Designing a minibinder against a bacterial cytidylyltransferase

The target was a bacterial cytidylyltransferase, with this sequence: MEKGKNKIVATIEARMTSSRLPGKVLKEVLNKPMLYYLIQRLRAVPSIDEIVLATTINQTDDVLVDFAKNEGISYFRGSENDVMSRVLGAGESAKADIIVEITADCPIIDPAVVDQTIQLYLYNPCDYASNVVVRSYPIGMDTQVFSLDTLKKSFSLTEDKLDREHVTRHIRQNPNLFKQVHLVSSYLDYWPELAITLDEVSDYELIKKIIEYFYEKNPLFTCADIVALIKEKESWVAINRDVKRKGLN

The starting binder was: MTLREKVEALAERYGLEVVRFRLGGEVNYFFGSPDDDEAPGFSVATDEEFEEAEREVDEYYRR

Modelled complex:
């Protein structure tokens, strides 16, 4: 790649056998699967050059490869449990300079938040930028940005199973090796206790109501739109209130 | 029995979750265990695909 131009690749980690809600990434709202909504939103991010679906070599995930082909995005197949190696392989397969790491459980991620995290990375001296270490946004806006070389370095320095499962855990836990910057929300986006991530059936119900409310008006509704809606519709907060979140690993 | 009914019956028998979705204009059914990460999961759009998946699921739970 020419000096001064970086290929920015969004990797989406997805598998069908996810715990608590198997097949959640293809569960539909308005006759479109959740993964469709995530891809549509990432396509709206101006600085992303390519999207790669990072799925597994397991037969159960053959359908996700078919889905990627149908959506016209790239895919990479790797280890089920070594998610770090799978994201690294996805980045390498697309010849990425910079990885934007996204999980499939954020189907209504705000593309402006994604782009702001990318810009934070590009215009500050750092190895890693995210909105997940310093909590301010709702859960489900999760964006992590780092170079392919940073991920390679991290991969070479750890064989810890938790680091391999959680991709950026080694980077996040070693600030002396990896300089970090953090995106913090404005007041309009601020609600770290609100969960709009897809882990359980009650999360699906909340996300379904949100998509149904906004999609016809504006399919690319924002984090601020969601926060304002839920403040107005206070009873919706209760829909998934009792779900236990695993948080950062 | 329709494909949907076959999938639902298998899912009830083994406590599996079912997700219906469209892919390439065809209706698919994914079924898999919410409680057993080692259990097989399958996506089927035809009776032939279902029959193969059913054999593998039955074999897994026979033990």
């Amino acid at each position: 790649m020419e000096k001064g131009k970086n290929k920015i690749v969004a990797t989406i980690e997805a598998r069908m056998t996810s715990s608590r809600l198997p097949g959640k990434v293809l569960k539909e709202v308005l006759n479109k699967p959740m993964l469709y909504y995530l891809i549509q939103r990432l396509r709206a991010v101006p600085s992303i050059d390519e999207i790669v679906l990072a799925t597994t070599i397991n037969q159960t995930d053959d359908v996700l490869v078919d889905f990627a082909k149908n959506e016209g995005i790239s895919y990479f197949r790797g280890s089920e449990n070594d998610v770090m190696s799978r994201v690294l392989g996805a980045g390498e397969s697309a010849k990425a300079d910079i990885i934007v790491e996204i999980t499939a459980d954020c189907p209504i991620i705000d593309p402006a938040v994604v782009d702001q995290t990318i810009q934070l990375y590009l215009y500050n001296p750092c190895d890693y930028a995210s909105n997940v270490v310093v909590r301010s946004y709702p859960i489900g806006m999760d964006t992590q940005v780092f170079s392919l070389d940073t991920l390679k370095k991290s991969f070479s320095l750890t064989e810890d199973k938790l680091d391999r499962e959680h991709v950026t855990r080694h980077i996040r836990q070693n600030p002396n090796l990896f300089k970090q910057v953090h995106l913090v929300s404005s007041y309009l986006d601020y609600w770290p206790e609100l969960a709009i991530t897809l882990d359980e059936v009650s999360d699906y119900e909340l996300i379904k109501k949100i998509i149904e409310y906004f999609y016809e008006k504006n399919p690319l509704f924002t984090c601020a739109d969601i926060v304002a809606l839920i403040k107005e519709k206070e009873s919706w907060v209760a829909i998934n209130r009792d779900v236990k979140r695993k948080g950062l690993n | 029995m329709t494909l949907r009914e076959k999938v639902e019956a298998l899912a009830e028998r083994y406590g599996l979750e079912v997700v219906r979705f469209r892919l390439g204009g065809e209706v698919n059914y994914f079924f898999g265990s919410p409680d057993d990460d080692e259990a097989p999961g399958f996506s089927v759009a035809t009776d032939e695909e279902f029959e193969e998946a059913e054999r593998e699921v039955d074999e897994y739970y026979r033990r």

Nothing was measured in a lab: every structure and every outcome here was a computed prediction.

The first candidate carried F21L, R22T and L23K, all in the binder's first strand. F21 had rested against target L26, E28 and V63, R22 had made a backbone hydrogen bond to target E28, and L23 had lain against target D66, F67 and N70. Predicted affinity was severely compromised, and no reliable placement on the target emerged. Shrinking the ring and putting a charge beside target F67 may both have weakened nonpolar contact. The starting design remained the incumbent, the best so far.

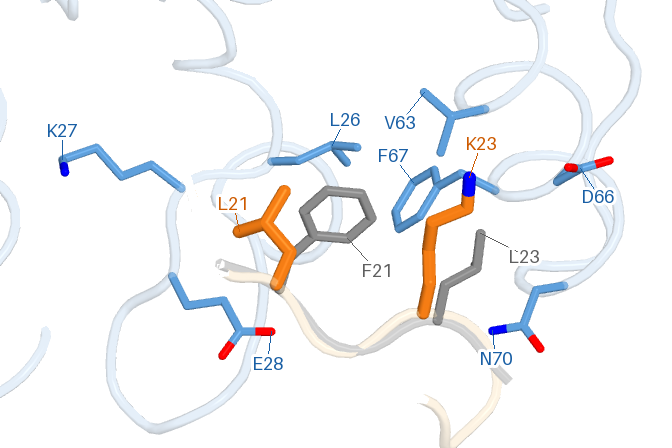
L23K and F21L, laid onto the earlier pose near target L26, E28, V63 and F67, with old side chains gray, new ones orange and target residues blue. Only one of the repeated predictions is pictured each time, with dashes for its possible hydrogen bonds; the text goes by what most predictions agree on, which may be fewer bonds.

The next candidate combined F21Y, R22K and P34Y. The first two altered the strand beside target L26 and E28, while P34, in a binder loop, had leaned on target P22. The set appeared highly detrimental to predicted binding. The binding geometry was uncertain, so the cause stayed open, although losing proline could have loosened the loop.

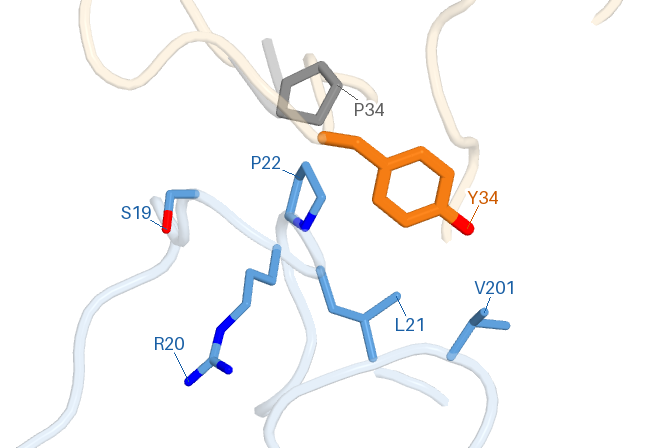
P34Y near target S19, R20, L21 and P22.

L23R, F30W and D37I came next. L23 had met target F67, F30 in the second strand had covered target M16, P22 and G23, and loop residue D37 had grazed target S19. This variant was predicted to be a far worse binder than the incumbent, with no dependable docking arrangement. Arginine brought charge to a partly nonpolar patch, and tryptophan may have been too bulky.

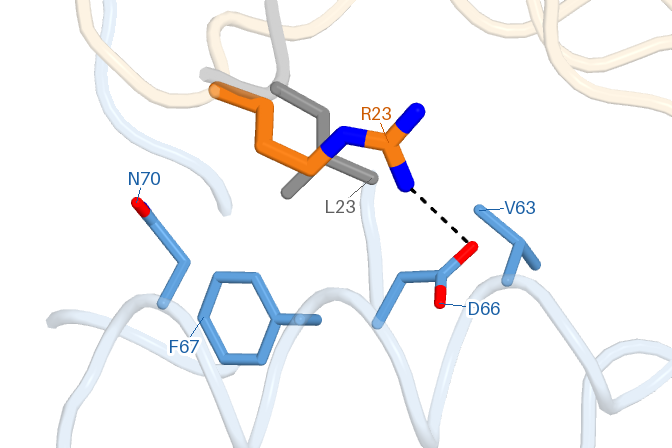
L23R near target V63, D66, F67 and N70.

Another candidate made the replacements V19N, R22N and F30I. V19, in the first strand, had sat against target G23 and K27, alongside the contacts of R22 with target E28 and F30 with target P22. The modelled complex formed far less readily, and its arrangement was unclear. A polar amide at 19 and the loss of a flat ring at 30 plausibly removed nonpolar contact around target G23.

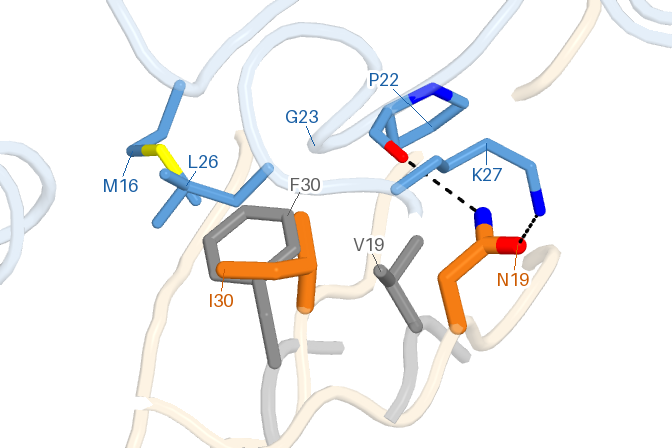
F30I and V19N near target M16, P22, G23 and K27.

V19I, F21Y and G32I each enlarged a residue. V19 had touched target G23 and K27, F21 had touched target L26, E28 and V63, and G32, in the second strand, had only brushed target P22. The combination was expected to weaken binding greatly. No trustworthy complex was available to explain why, though isoleucine may have needed more room than the glycine site offered.

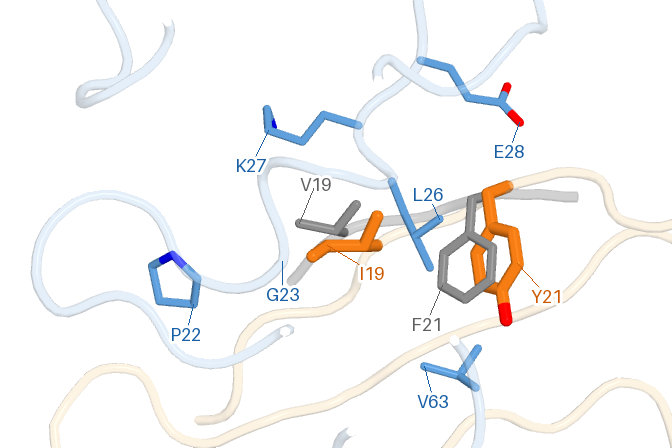
F21Y and V19I near target G23, L26, K27, E28 and V63.

F21D, F30H and P34V altered the ring against target L26 and V63, along with two residues against target P22. Following these replacements, the binder was predicted to bind far less tightly, and it could not be placed with confidence. Aspartate put a negative charge near target E28 and nonpolar side chains, a likely penalty, while histidine made position 30 more polar.

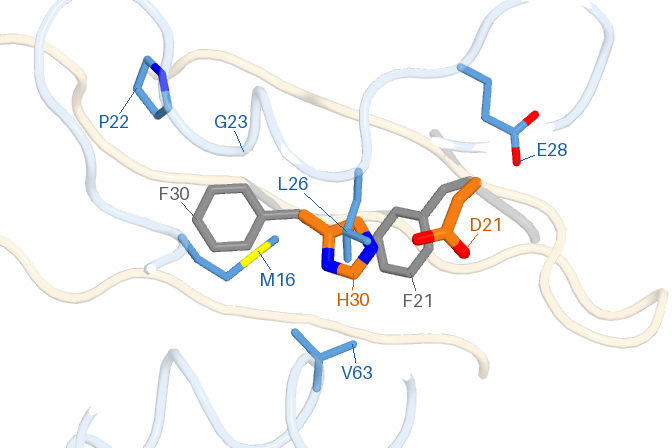
F30H and F21D, laid onto the earlier pose near target M16, P22, L26, E28 and V63.

The next set was E17M, F21N and S43L. E17, in the first strand, had contacted target P22, while F21 and the third-strand residue S43 had shared target V63. Computed affinity was badly compromised, with no credible bound arrangement. Asparagine probably could not match the ring's nonpolar surface, and leucine may have crowded the space that serine had filled.

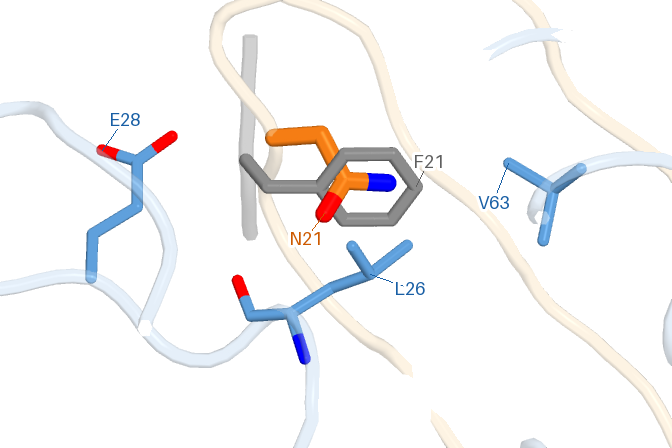
F21N near target L26, E28 and V63.

F30M, D37E and S43T changed the ring over target M16, P22 and G23, the light contact with target S19, and the serine at target V63. Though chemically mild, they appeared very harmful to predicted binding, and the binder's position was uncertain. Flexible methionine may have been a poor substitute for a rigid ring, but the other replacements could also have contributed.

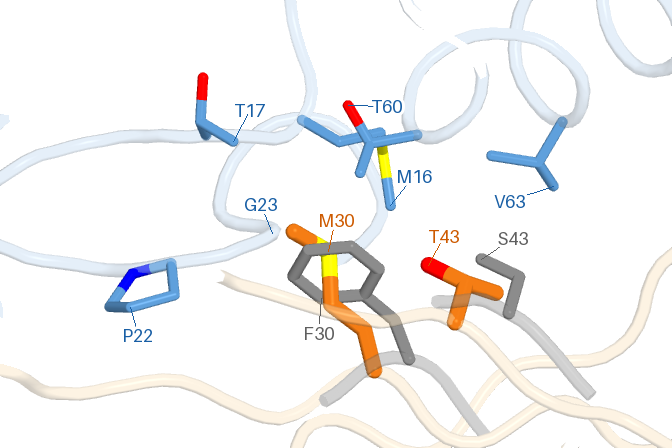
F30M and S43T near target M16, P22, G23, T60 and V63.

F21T, L23P and P34R replaced binder residues that had met target L26, F67 and P22, respectively. The variant was modelled as a much poorer binder than the incumbent and had no well-defined placement. Proline lacks a backbone NH and often disrupts strands, so it may have distorted the segment bonded to target E28.

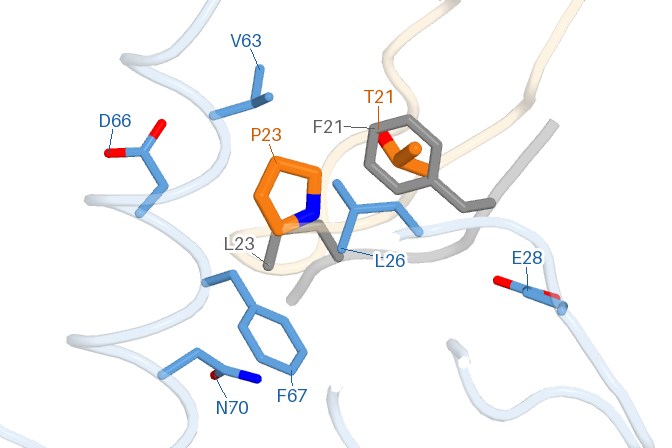
L23P and F21T near target L26, E28, V63, F67 and N70.

R4E, R22H and G32A followed. R4, in the first helix, had made no lasting target contact, R22 had bonded to target E28 through its backbone, and G32 had grazed target P22. With these replacements, the modelled complex formed more readily, and this candidate became the incumbent. H22 kept the backbone bond, added another hydrogen bond to target E28, and nestled against target E28 and N31. A32 still only brushed target P22, and E4 made no steady contact. The compact, hydrogen-bonding histidine ring offered the likeliest explanation, although it was not tested alone.

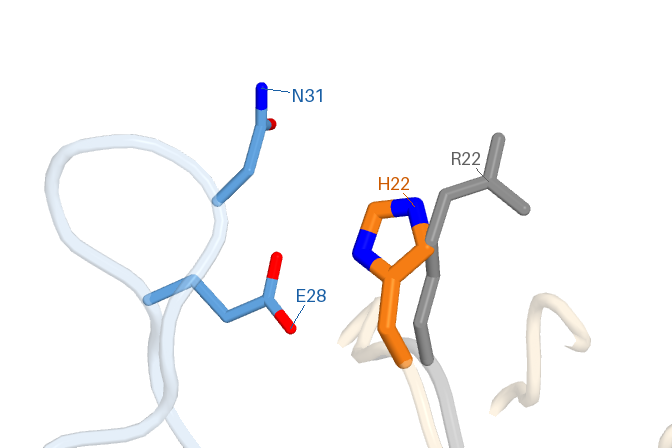
R22H near target E28 and N31.

On that background came E26R, G41A and R62E. Neither E26, in the second strand, nor R62, in the second helix, had steadily contacted the target, and loop residue G41 had skimmed target T60. The set was expected to improve binding, and it was carried forward as the new incumbent. R26 and E62 still made no steady contact, A41 only skimmed target T60, and binder P34 loosened its contact with target P22. These contacts did not explain the gain.

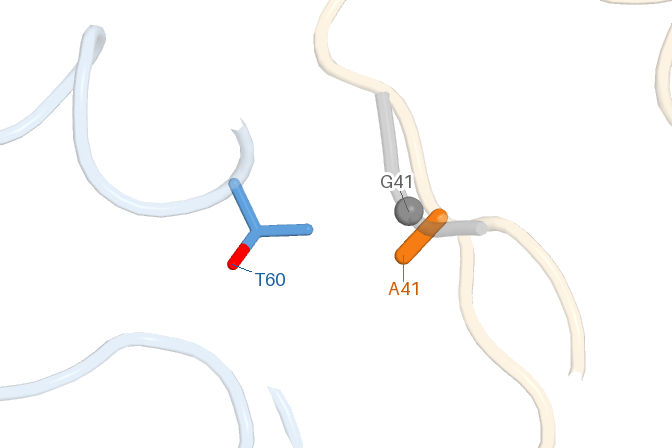
G41A near target T60.

R20L, F21P and L23P all fell in the first strand. R20 had lightly touched target E28, while F21 and L23 had spanned target L26, V63 and F67. The resulting binder was predicted to bind much less tightly than the incumbent, and no reliable complex emerged. Two prolines flanking H22 probably bent the strand as well as removing two large nonpolar side chains.

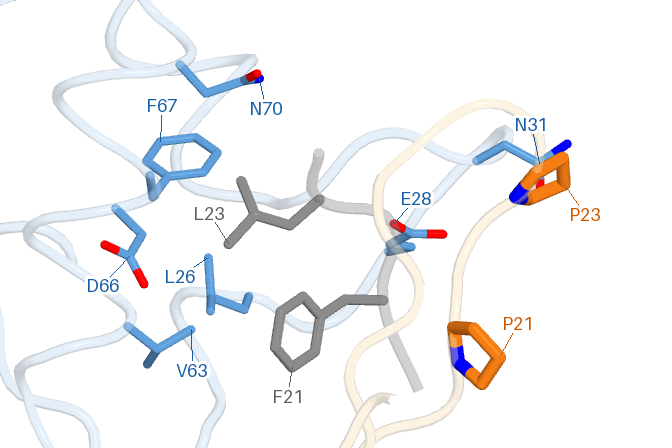
L23P and F21P, laid onto the earlier pose near target L26, E28, V63 and F67.

The next candidate carried E17L, V19R and P34W. In the incumbent, E17 had only brushed target P22, V19 had rested on target G23 and K27, and P34 had grazed target S19 and P22. Predicted affinity fell steeply, and the docking was uncertain. Arginine may have been too long for the valine site and repelled by target K27.

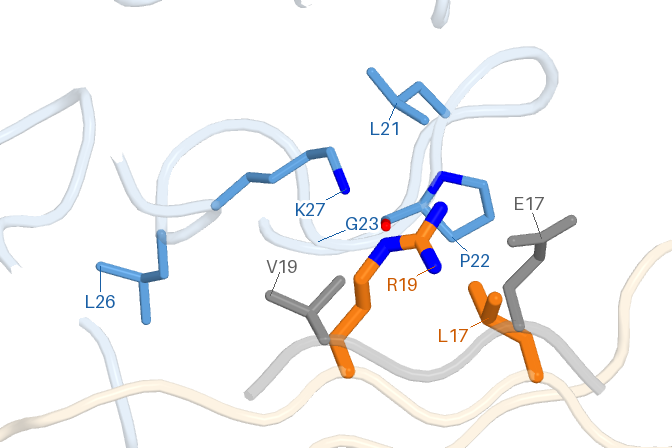
V19R and E17L near target P22, G23, L26 and K27.

F21Y, L23T and S43A changed the ring at target L26, E28 and V63, the leucine at target D66, F67 and N70, and the serine at target V63. They appeared detrimental to predicted binding, though less so than the earlier setbacks. Y21 and A43 kept their predecessors' partners. T23 retained target F67 and N70, lost D66, and hydrogen-bonded to target E71. Binder V19 traded target G23 and K27 for L26, binder F30 lost target P22 and gained V63, and binder A41 made a backbone bond to target Q59. The new bonds apparently did not offset the lost contacts. Tyrosine could evidently occupy position 21, so it need not have caused the earlier large losses by itself.

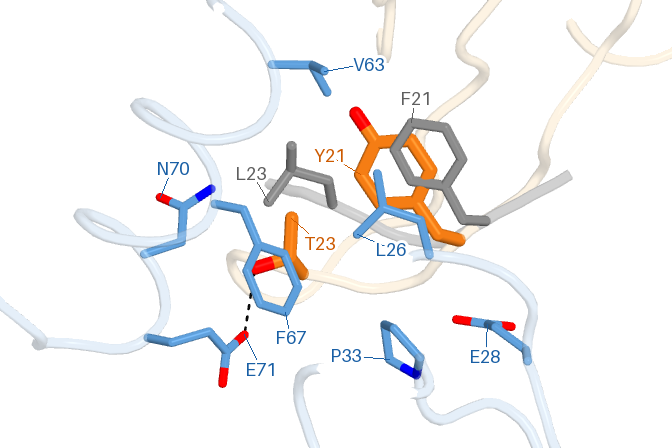
F21Y and L23T near target L26, E28, V63, F67, N70 and E71.

V19I, A32E and S33G came next. V19 had met target G23 and K27, A32 had by now settled against target P22, and loop residue S33 had brushed the same proline. This variant was computed to be a far worse binder than the incumbent. I19 kept only target K27, E32 lay against target T17 instead of P22, and G33 made no steady contact. Larger side chains may have fitted poorly over target P22 and G23, and glycine may have loosened the loop.

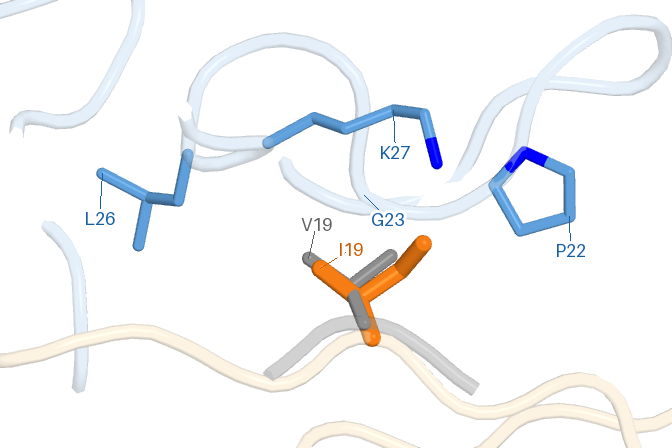
V19I near target P22, G23, L26 and K27.

E17R, F21W and G24I replaced a light contact with target P22, the ring at target L26, E28 and V63, and a loop glycine that had grazed target N70. The predicted complex formed much less readily and had no dependable geometry. Tryptophan may have overfilled its site, or isoleucine may have strained a turn suited to glycine.

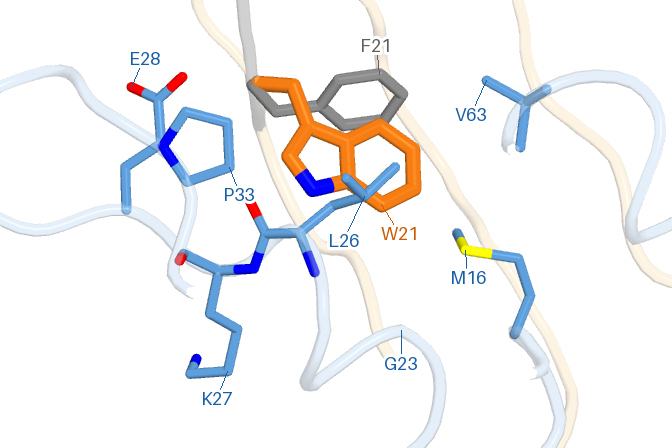
F21W, laid onto the earlier pose near target L26, K27, E28, P33 and V63.

F30T, P34Y and A41Q altered the ring over target M16, P22 and G23 and two loop residues that had lightly touched target S19 and P22, and T60, respectively. They were expected to weaken binding sharply. The binder shifted, with T30 only brushing target M16, Y34 lying along target S19, R20, L21 and P22, and Q41 meeting target T60. The added loop contacts seemingly could not make up for the missing ring.

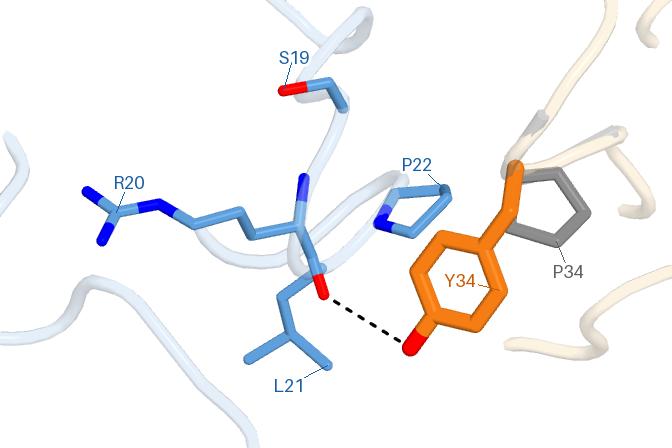
P34Y near target S19, R20, L21 and P22.

S43M, E51D and E62R changed the serine against target V63 and two second-helix residues without steady target contacts. Following them, the binder was predicted to bind far less tightly. M43 still met target V63, D51 and R62 made no steady contact, and binder P34 regained its fuller contact with target P22. The contacts left the loss unexplained, though methionine may have crowded the site, and E62R reversed one replacement from an earlier gain.

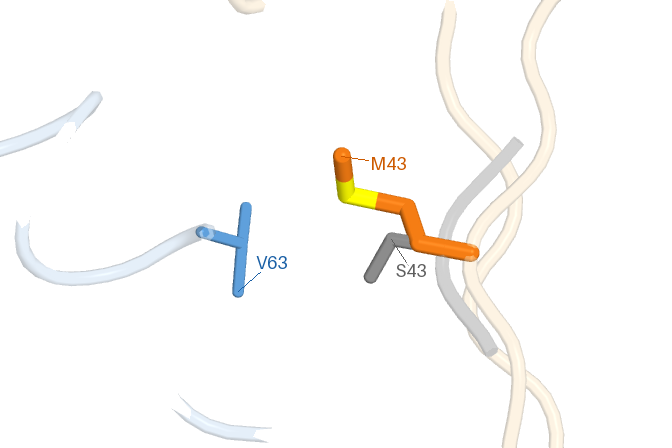
S43M near target V63.

The best design overall carried R4E, R22H, E26R, G32A, G41A and R62E. It was predicted to bind far better than the start, through a confidently modelled interface. Its sequence was: MTLEEKVEALAERYGLEVVRFHLGGRVNYFFASPDDDEAPAFSVATDEEFEEAEREVDEYYER

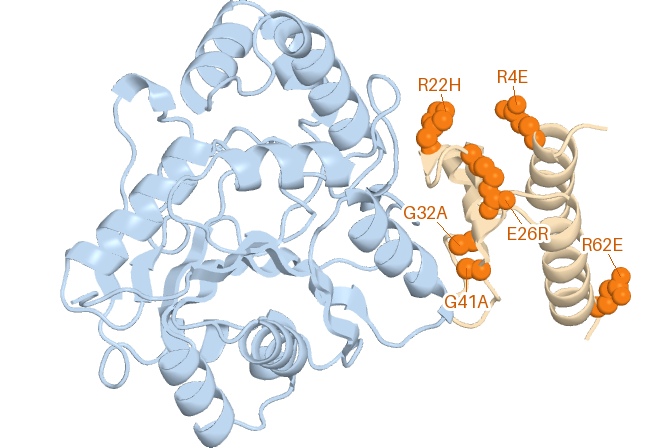
The final complex, with the target pale blue, the binder pale orange and side chains that differ from the start as orange spheres.

The predictions favored an intact first strand carrying much of the interface: compact, nonpolar V19 against target G23 and K27, aromatic F21 against target L26, E28 and V63, hydrogen-bonding H22 at target E28 and N31, and nonpolar L23 against target D66, F67 and N70. They also favored the flat ring of F30 over target M16, P22 and G23, with small side chains at binder positions 32 and 43, facing target P22 and V63.

They disfavored candidates with prolines in the first strand, charged or polar replacements at 19, 21 or 23, any substitute tried for F30, or bulk at 32 and 43. Because replacements always came in groups, these preferences remained inferences. Overall, the predictions favored preserving the close nonpolar fit while adding hydrogen bonding at target E28.